Side-chain preferences of a nanobody against UPF0235 protein BAL199_14277

A glutamine on a β-strand of the target, UPF0235 protein BAL199_14277 from Alphaproteobacteria, meets all three complementarity-determining regions (CDRs) of the starting nanobody. All structures and outcomes described here come from computation, and none reflects a measured affinity.

Target sequence: MSVITPFQAGPGGVRAAVKVTPKAAADRIRGVVQDEAGVAWLQVSVTAVPEDGRANKAVTALLAKRWRVPKSSIEIVQGTTERRKVLLVRSDDTAALTARLQTWLTSEGTSA

Starting nanobody: EVQLVESGGGVVQPGRSLRLSCAASGFTFSKSIMHWVRQAPGKGLEWIGNIDSKGWALYNPSLKSLVTISRDDSTNTLYLQMNSLRAEDTAIYYCARGKSDDYAGTSPDDLGSWGKGTLVTVSS

Folding the sequences together gives this model.
């Protein structure tokens, strides 16, 4: 019925809650975890260091590729200097994008 | 000095709706991330949700269908709309400013300044 999801539709696009592990051995998507409040976060690791926006750039590039959206459509809207970030993926059709990202999550984004 | 003053609490019947307000001063409200938290009698703090400077809200999933957070930057006021209230929603409701204008967090530990709270009692 309800799916644990890091995605939230809203004005201008879809927000994605992402928890970043910088300086990892590989760039990869590691599934979804819930925090103490029950909010879902997509775990993402990148090899880039967390300095001078390098980790942020690597996260944006990885997710743009995996979500098949333009890199320019992704903006970090919260947590620029934090490991827990909120991204906005801009879209003219937020319902369609939300549905597509949910499908992506259940088929590709939920790995142990 | 940061001040957060909640209002709009009181006694309401189950099934009714209520809107709480939080008047803010002493900081740049329009750049802030603001939160609502509640504490039921004998219980710990429960994070309700937050709203960022662009008006995007994030909610505790267990409460998402019951609440709406909004803000009015022209009056420095944060709002919590609650619908279909139940006895279990009886609590002191607090507004709070996040520790950072860039990072929201979802835990009471991520919060800096707090209001004194307003009591909502849901009772028939």
């Amino acid at each position: 019925m309800s799916v644990i999801t890091p995605f939230q539709a809203g004005p201008g696009g879809v927000r994605a809650a992402v928890k970043v592990t910088p300086k990892a051995a590989a760039d990869r998507i590691r599934g979804v975890v819930q925090d103490e409040a029950g909010v879902a976060w997509l775990q993402v690791s990148v090899t880039a260091v967390p300095e001078d926006g390098r980790a942020n750039k690597a996260v944006t590039a990885l997710l743009a590729k995996r979500w098949r959206v333009p890199k320019s459509s992704i903006e970090i809207v919260q947590g620029t200097t934090e490991r827990r970030k909120v991204l906005l993926v801009r879209s003219d059709d937020t319902a369609a994008l939300t549905a597509r990202l949910q499908t992506w999550l259940t088929s590709e984004g939920t790995s142990a | 000095e940061v001040q957060l003053v909640e209002s709009g609490g009181g006694v309401v019947q189950p099934g009714r709706s209520l809107r709480l307000s939080c008047a803010a001063s002493g900081f740049t409200f329009s750049k802030s991330i603001m939160h609502w938290v509640r504490q039921a009698p004998g219980k710990g703090l429960e994070w309700i949700g937050n709203i960022d400077s662009k008006g995007w809200a994030l909610y505790n999933p267990s409460l998402k269908s019951l609440v709406t957070i909004s803000r009015d930057d022209s009056t420095n006021t944060l709002y919590l709309q609650m619908n279909s209230l139940r006895a279990e929603d009886t609590a002191i409701y607090y507004c709070a400013r996040g520790k950072s204008d860039d990072y929201a967090g979802t835990s009471p530990d991520d919060l800096g300044s707090w209001g004194k709270g307003t009591l909502v009692t849901v009772s028939s």

Residues are numbered sequentially along each chain, without an antibody numbering scheme. The glutamine, target Q78, lies against binder I33, D52 and A104. Around it, CDR2 faces the target's strands, CDR3 follows the target loop from G79 to E82, and framework residues cover target A37 to V39. Every mutation is made in the binder, and each variant is built on and compared with the best design so far.

(1) Y103->A removes a CDR3 ring that rests against target E82. Predicted binding is improved, and the mutation is kept. Alanine only grazes target Q78 and E82, while binder A104 gains contact with target K85. Losing the ring may let the loop settle more comfortably.

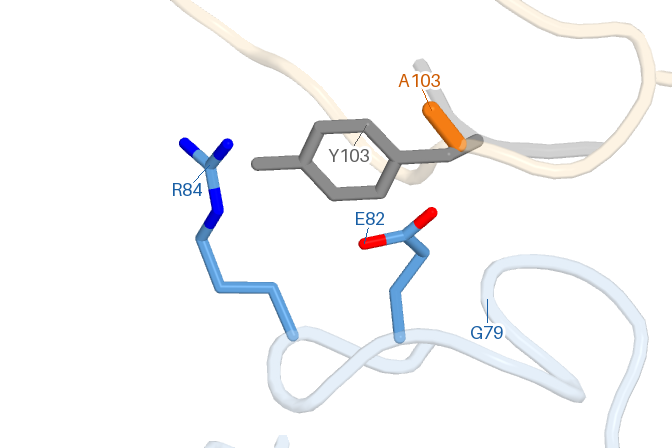
Y103->A near target G79, E82 and R84, with the old side chain in gray, the new one in orange and target residues in blue. Only one of the repeated predictions is pictured each time, with dashes for its possible hydrogen bonds; the text goes by what most predictions agree on, which may be fewer bonds.

(2) In CDR2, K54->Y replaces a lysine that forms a salt bridge with target E75. This reduces predicted binding. Tyrosine hydrogen-bonds to E75 and touches target V77, but binder L58, Y59 and K64 all lose target Q8. Despite new contacts with target Q78 and V39, the lost charge pair and Q8 contacts probably matter more.

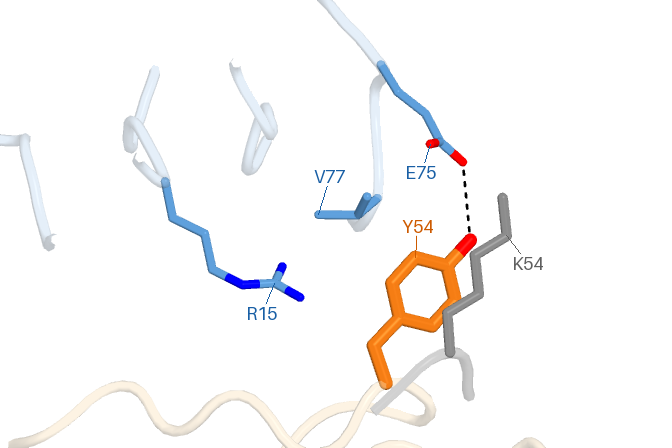
K54->Y beside target R15, E75 and V77.

(3) D110->E lengthens the CDR3 acid paired with target R84. The variant has reduced predicted binding. The salt bridge survives, but binder A104 leaves target K85, so the extra methylene may nudge the loop without adding anything useful.

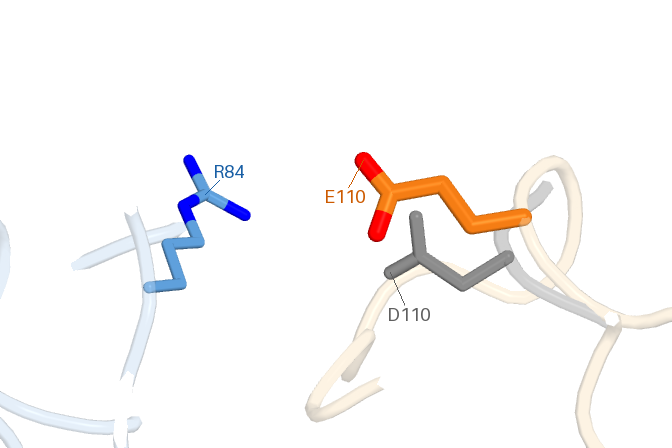
D110->E with target R84.

(4) I33->F puts an aromatic ring in CDR1, where isoleucine lies against target Q78. Predicted binding is reduced. Phenylalanine touches the same glutamine, and the contacts do not explain the difference.

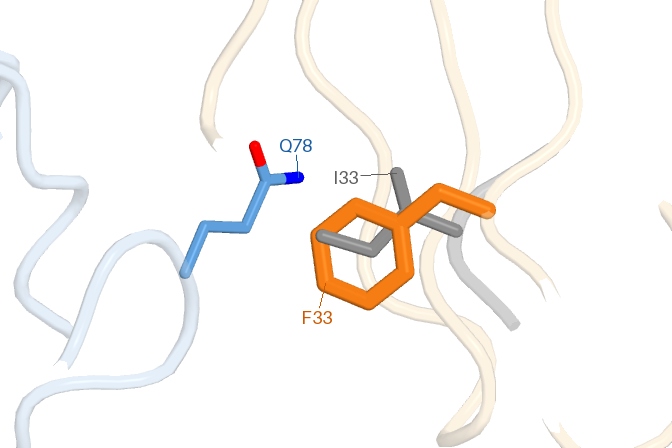
I33->F next to target Q78.

(5) A103->K places a long, positive side chain where alanine makes only glancing contact with target Q78 and E82. Predicted binding improves, making this the best design so far. Lysine lies along E82, although binder A104 loses target K85. A flexible cation plausibly suits this acidic neighbour better than a ring or a methyl group, even without a salt bridge.

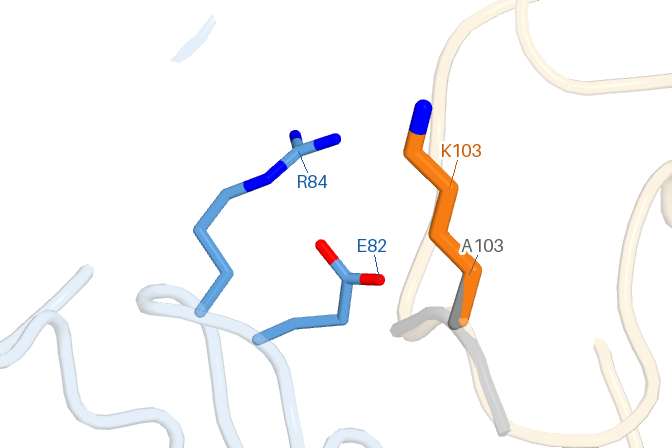
A103->K with target E82 and R84.

(6) W56->Y exchanges aromatics in CDR2, where tryptophan covers target P11, G12, R15, V77 and L88. The improvement in predicted binding is large, and tyrosine is carried forward with K103. It gives up P11 and G12, keeps the other contacts and hydrogen-bonds to target R90. The smaller ring apparently preserves the useful packing while bringing a hydroxyl to the arginine.

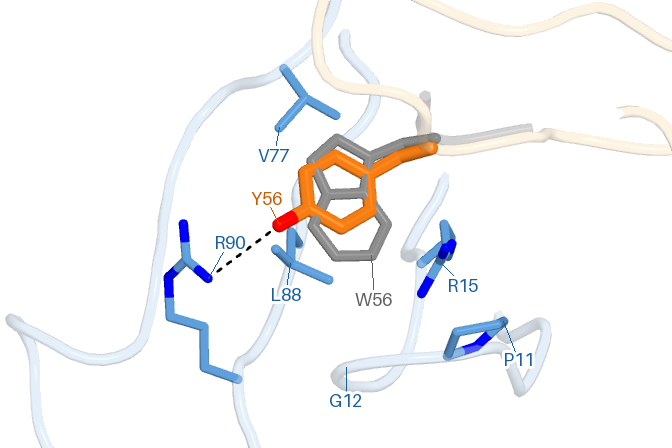
W56->Y among target P11, G12, R15, V77, L88 and R90.

(7) L58->N substitutes a polar amide for the CDR2 leucine resting on target Q8 and V86. Predicted binding is greatly reduced. Asparagine finds no stable partner and the nanobody docks differently, which suggests that leucine's nonpolar contact helps set the orientation.

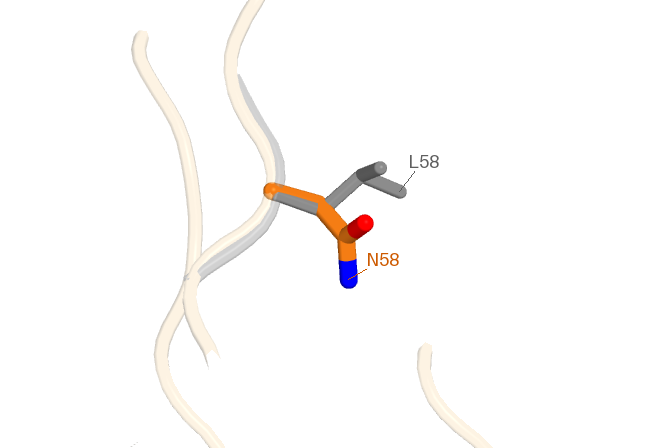
L58->N, with the previous binder superimposed on the new pose.

(8) D102->S shortens a CDR3 aspartate that hydrogen-bonds to the backbone of target G79, T80 and T81 and to both threonine side chains, close to the like-charged target E82. The result is reduced predicted binding. Only the main-chain bond to G79 remains. The carboxylate's network seems worth more than any relief from repulsion.

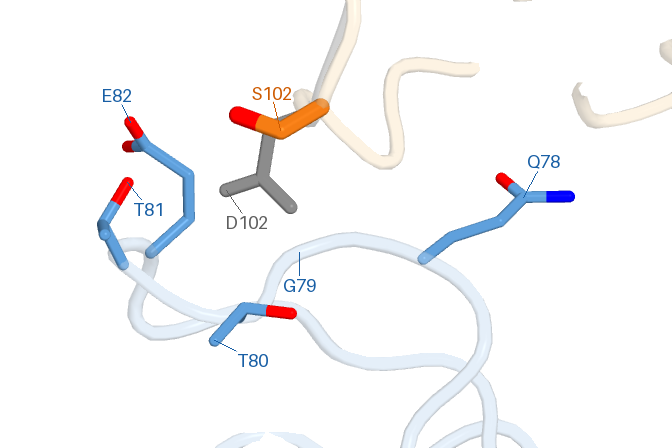
D102->S beside target Q78 to E82.

(9) N50->L replaces a CDR2 amide, hydrogen-bonded to target Q78, with a hydrocarbon of similar size. Predicted binding is sharply reduced. No reliable arrangement of the complex emerges, so new contacts cannot be assigned. Leucine's inability to hydrogen-bond with the glutamine is a likely cause.

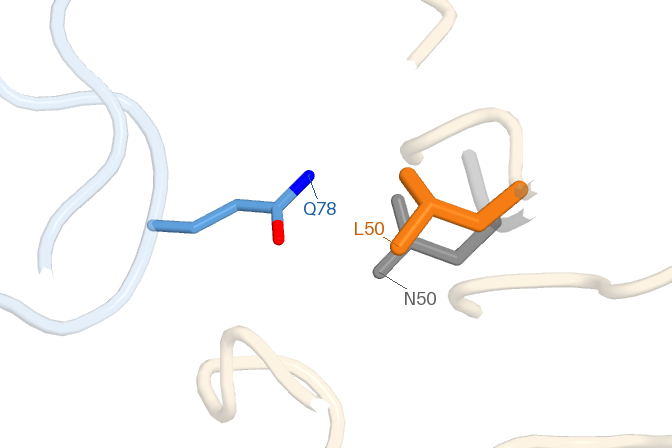
N50->L with target Q78.

(10) D102->T sets a branched alcohol in place of the aspartate that bonds to target G79, T80 and T81. This variant shows reduced predicted binding. Like serine, threonine keeps just the main-chain bond to G79, and binder Y56 also loses its bond to target R90. A hydroxyl appears to be a poor substitute for the carboxylate.

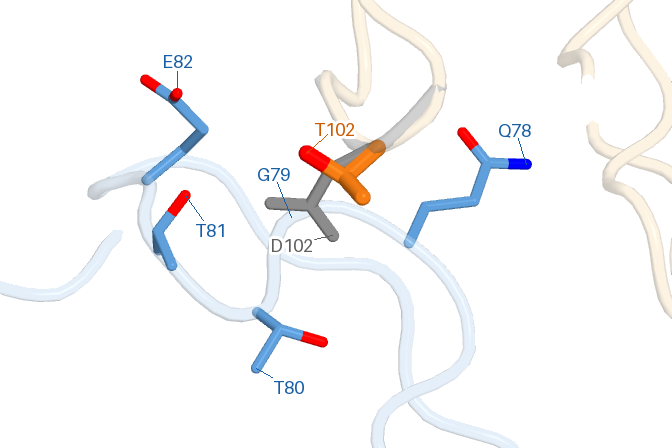
D102->T alongside target Q78 to E82.

(11) Y59->T alters a CDR2 residue whose backbone hydrogen-bonds to target Q8. Predicted binding is reduced. That bond persists, but binder L58 loses Q8 and binder Y56 loses its bond to target R90. The ring may therefore act indirectly, by supporting the shape of CDR2.

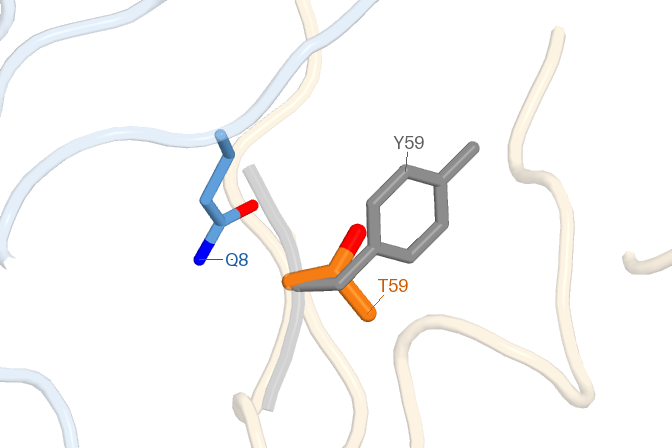
Y59->T near target Q8.

(12) Y56->F removes the hydroxyl that bonds to target R90 from the ring lying on target R15, V77 and L88. Without it, predicted binding is reduced. Phenylalanine retains the packing, so the comparison points to the hydrogen bond as part of tyrosine's advantage.

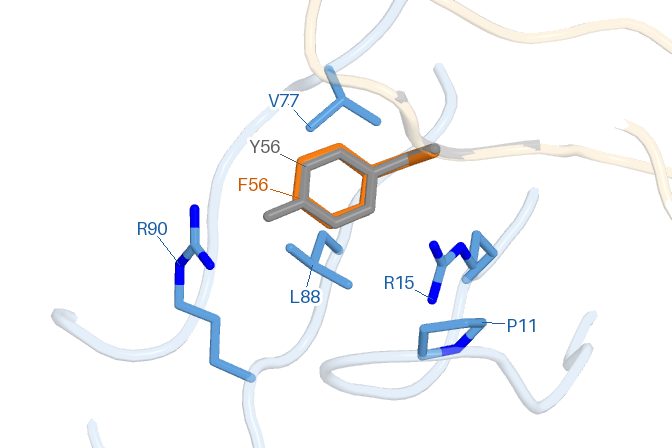
Y56->F among target P11, R15, V77, L88 and R90.

(13) A104->Y enlarges the CDR3 alanine that sits against target Q78. A large reduction in predicted binding follows. The complex can no longer be modelled with confidence, perhaps because the ring finds no room where a methyl group fits.

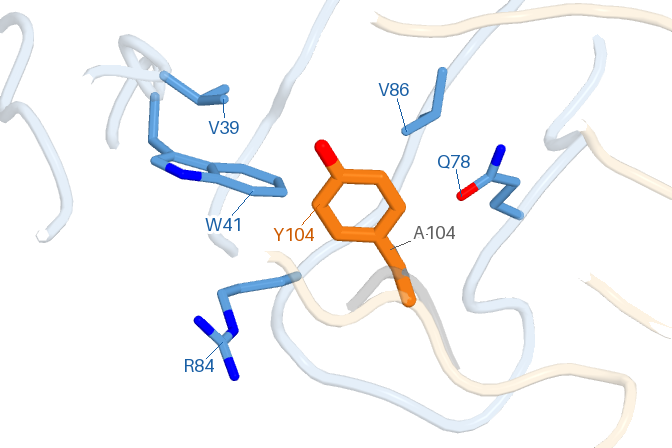
A104->Y with target V39, W41, Q78, R84 and V86.

(14) L58->Y brings a ring to the leucine's position on target Q8 and V86. Predicted binding is strongly reduced. Tyrosine keeps both contacts, reaches target R15 and A17, and bonds to the backbone of target P6. In CDR3, however, D102 loses a bond to target T80 and K103 leaves target E82, so the added bulk may shift the wider interface.

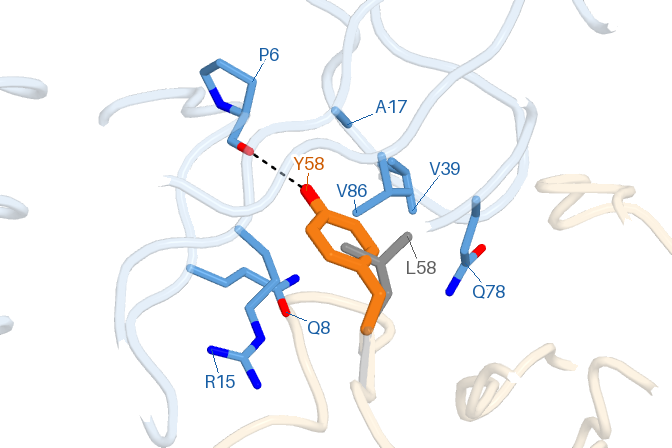
L58->Y amid target P6, Q8, R15, A17 and V86.

(15) A104->I swaps the methyl group on target Q78 for a branched hydrocarbon. This greatly reduces predicted binding. Isoleucine touches target W41, G79, K85 and V86 as well as Q78, while binder Y56 loses its bond to target R90. Taken with the tyrosine variant at 104, the extra contacts suggest crowding.

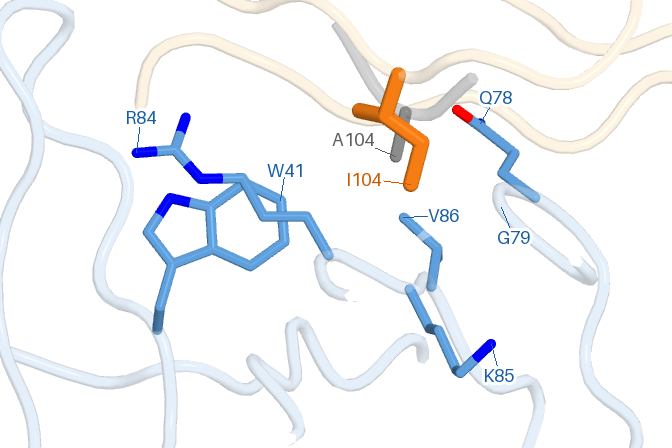
A104->I among target W41, Q78, G79, R84, K85 and V86.

(16) L58->I moves the branch point of the side chain touching target Q8 and V86. Predicted binding is reduced by a wide margin. Isoleucine has the same partners, and binder K103 loses target E82, which hardly explains so large an effect. Leucine's exact shape may matter.

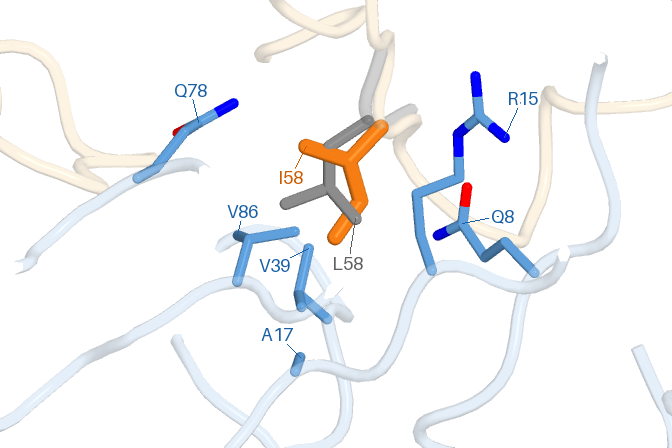
L58->I with target Q8, R15, A17, V39, Q78 and V86.

(17) T106->S takes a methyl group from the CDR3 threonine that bonds to target D35 and leans on target V39. The change reduces predicted binding. Serine keeps the bond but loses V39, while binder K103 trades its packing against target E82 for a salt bridge. The small hydrophobic contact probably outweighs that gain.

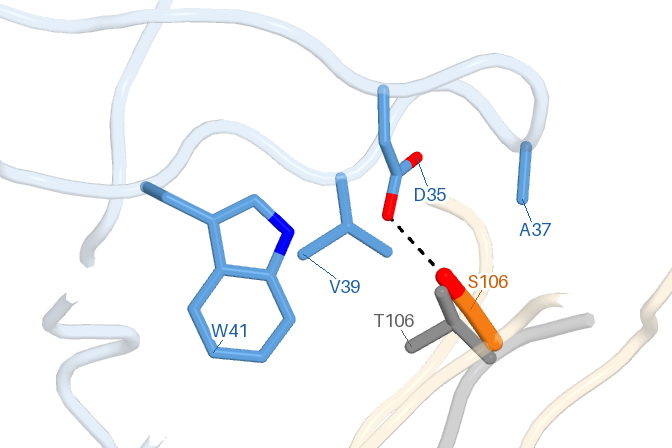
T106->S near target D35, A37, V39 and W41.

(18) D102->Y introduces an aromatic residue where aspartate bonds to the target loop at G79, T80 and T81. Predicted binding is reduced. Tyrosine rests on target E82 but keeps only the main-chain bond to G79, and the link from binder Y56 to target R90 disappears. Packing seemingly cannot replace the polar network.

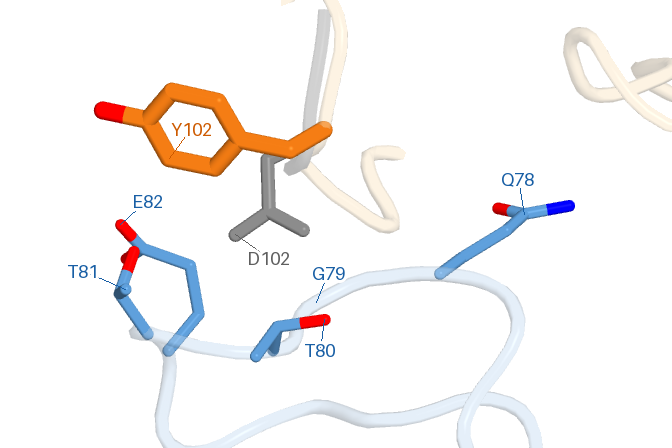
D102->Y next to target Q78 to E82.

The best design overall is variant 6, which carries W56->Y/Y103->K relative to the start. Its predicted binding is greatly improved over that of the starting nanobody, and its interface is modelled with confidence.

Final nanobody: EVQLVESGGGVVQPGRSLRLSCAASGFTFSKSIMHWVRQAPGKGLEWIGNIDSKGYALYNPSLKSLVTISRDDSTNTLYLQMNSLRAEDTAIYYCARGKSDDKAGTSPDDLGSWGKGTLVTVSS

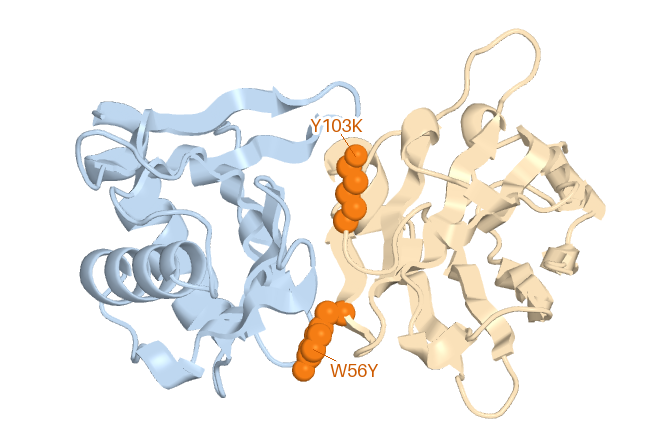
The final complex, with the target in pale blue, the binder in pale orange and the side chains changed by W56->Y/Y103->K as orange spheres.

The predictions favor a binder that surrounds target Q78 with a hydrogen-bonding amide at position 50, a small alanine at 104 and isoleucine rather than phenylalanine at 33. In CDR2, they favor leucine at 58 against target Q8 and V86, tyrosine at 56 to combine packing with a bond to target R90, lysine at 54 opposite target E75, and tyrosine at 59, probably as a support. In CDR3, the preferred residues are aspartate at 102 for the target's G79 to T81 loop, lysine at 103 beside target E82, threonine at 106 spanning target D35 and V39, and aspartate at 110 for target R84.

The changes most damaging to predicted binding are added bulk at 104, a nonpolar residue at 50 and each tested replacement of leucine at 58. Giving up a charge pair or hydrogen-bond network for more packing is also disfavored: on this surface, touching more target residues does not by itself improve predicted binding.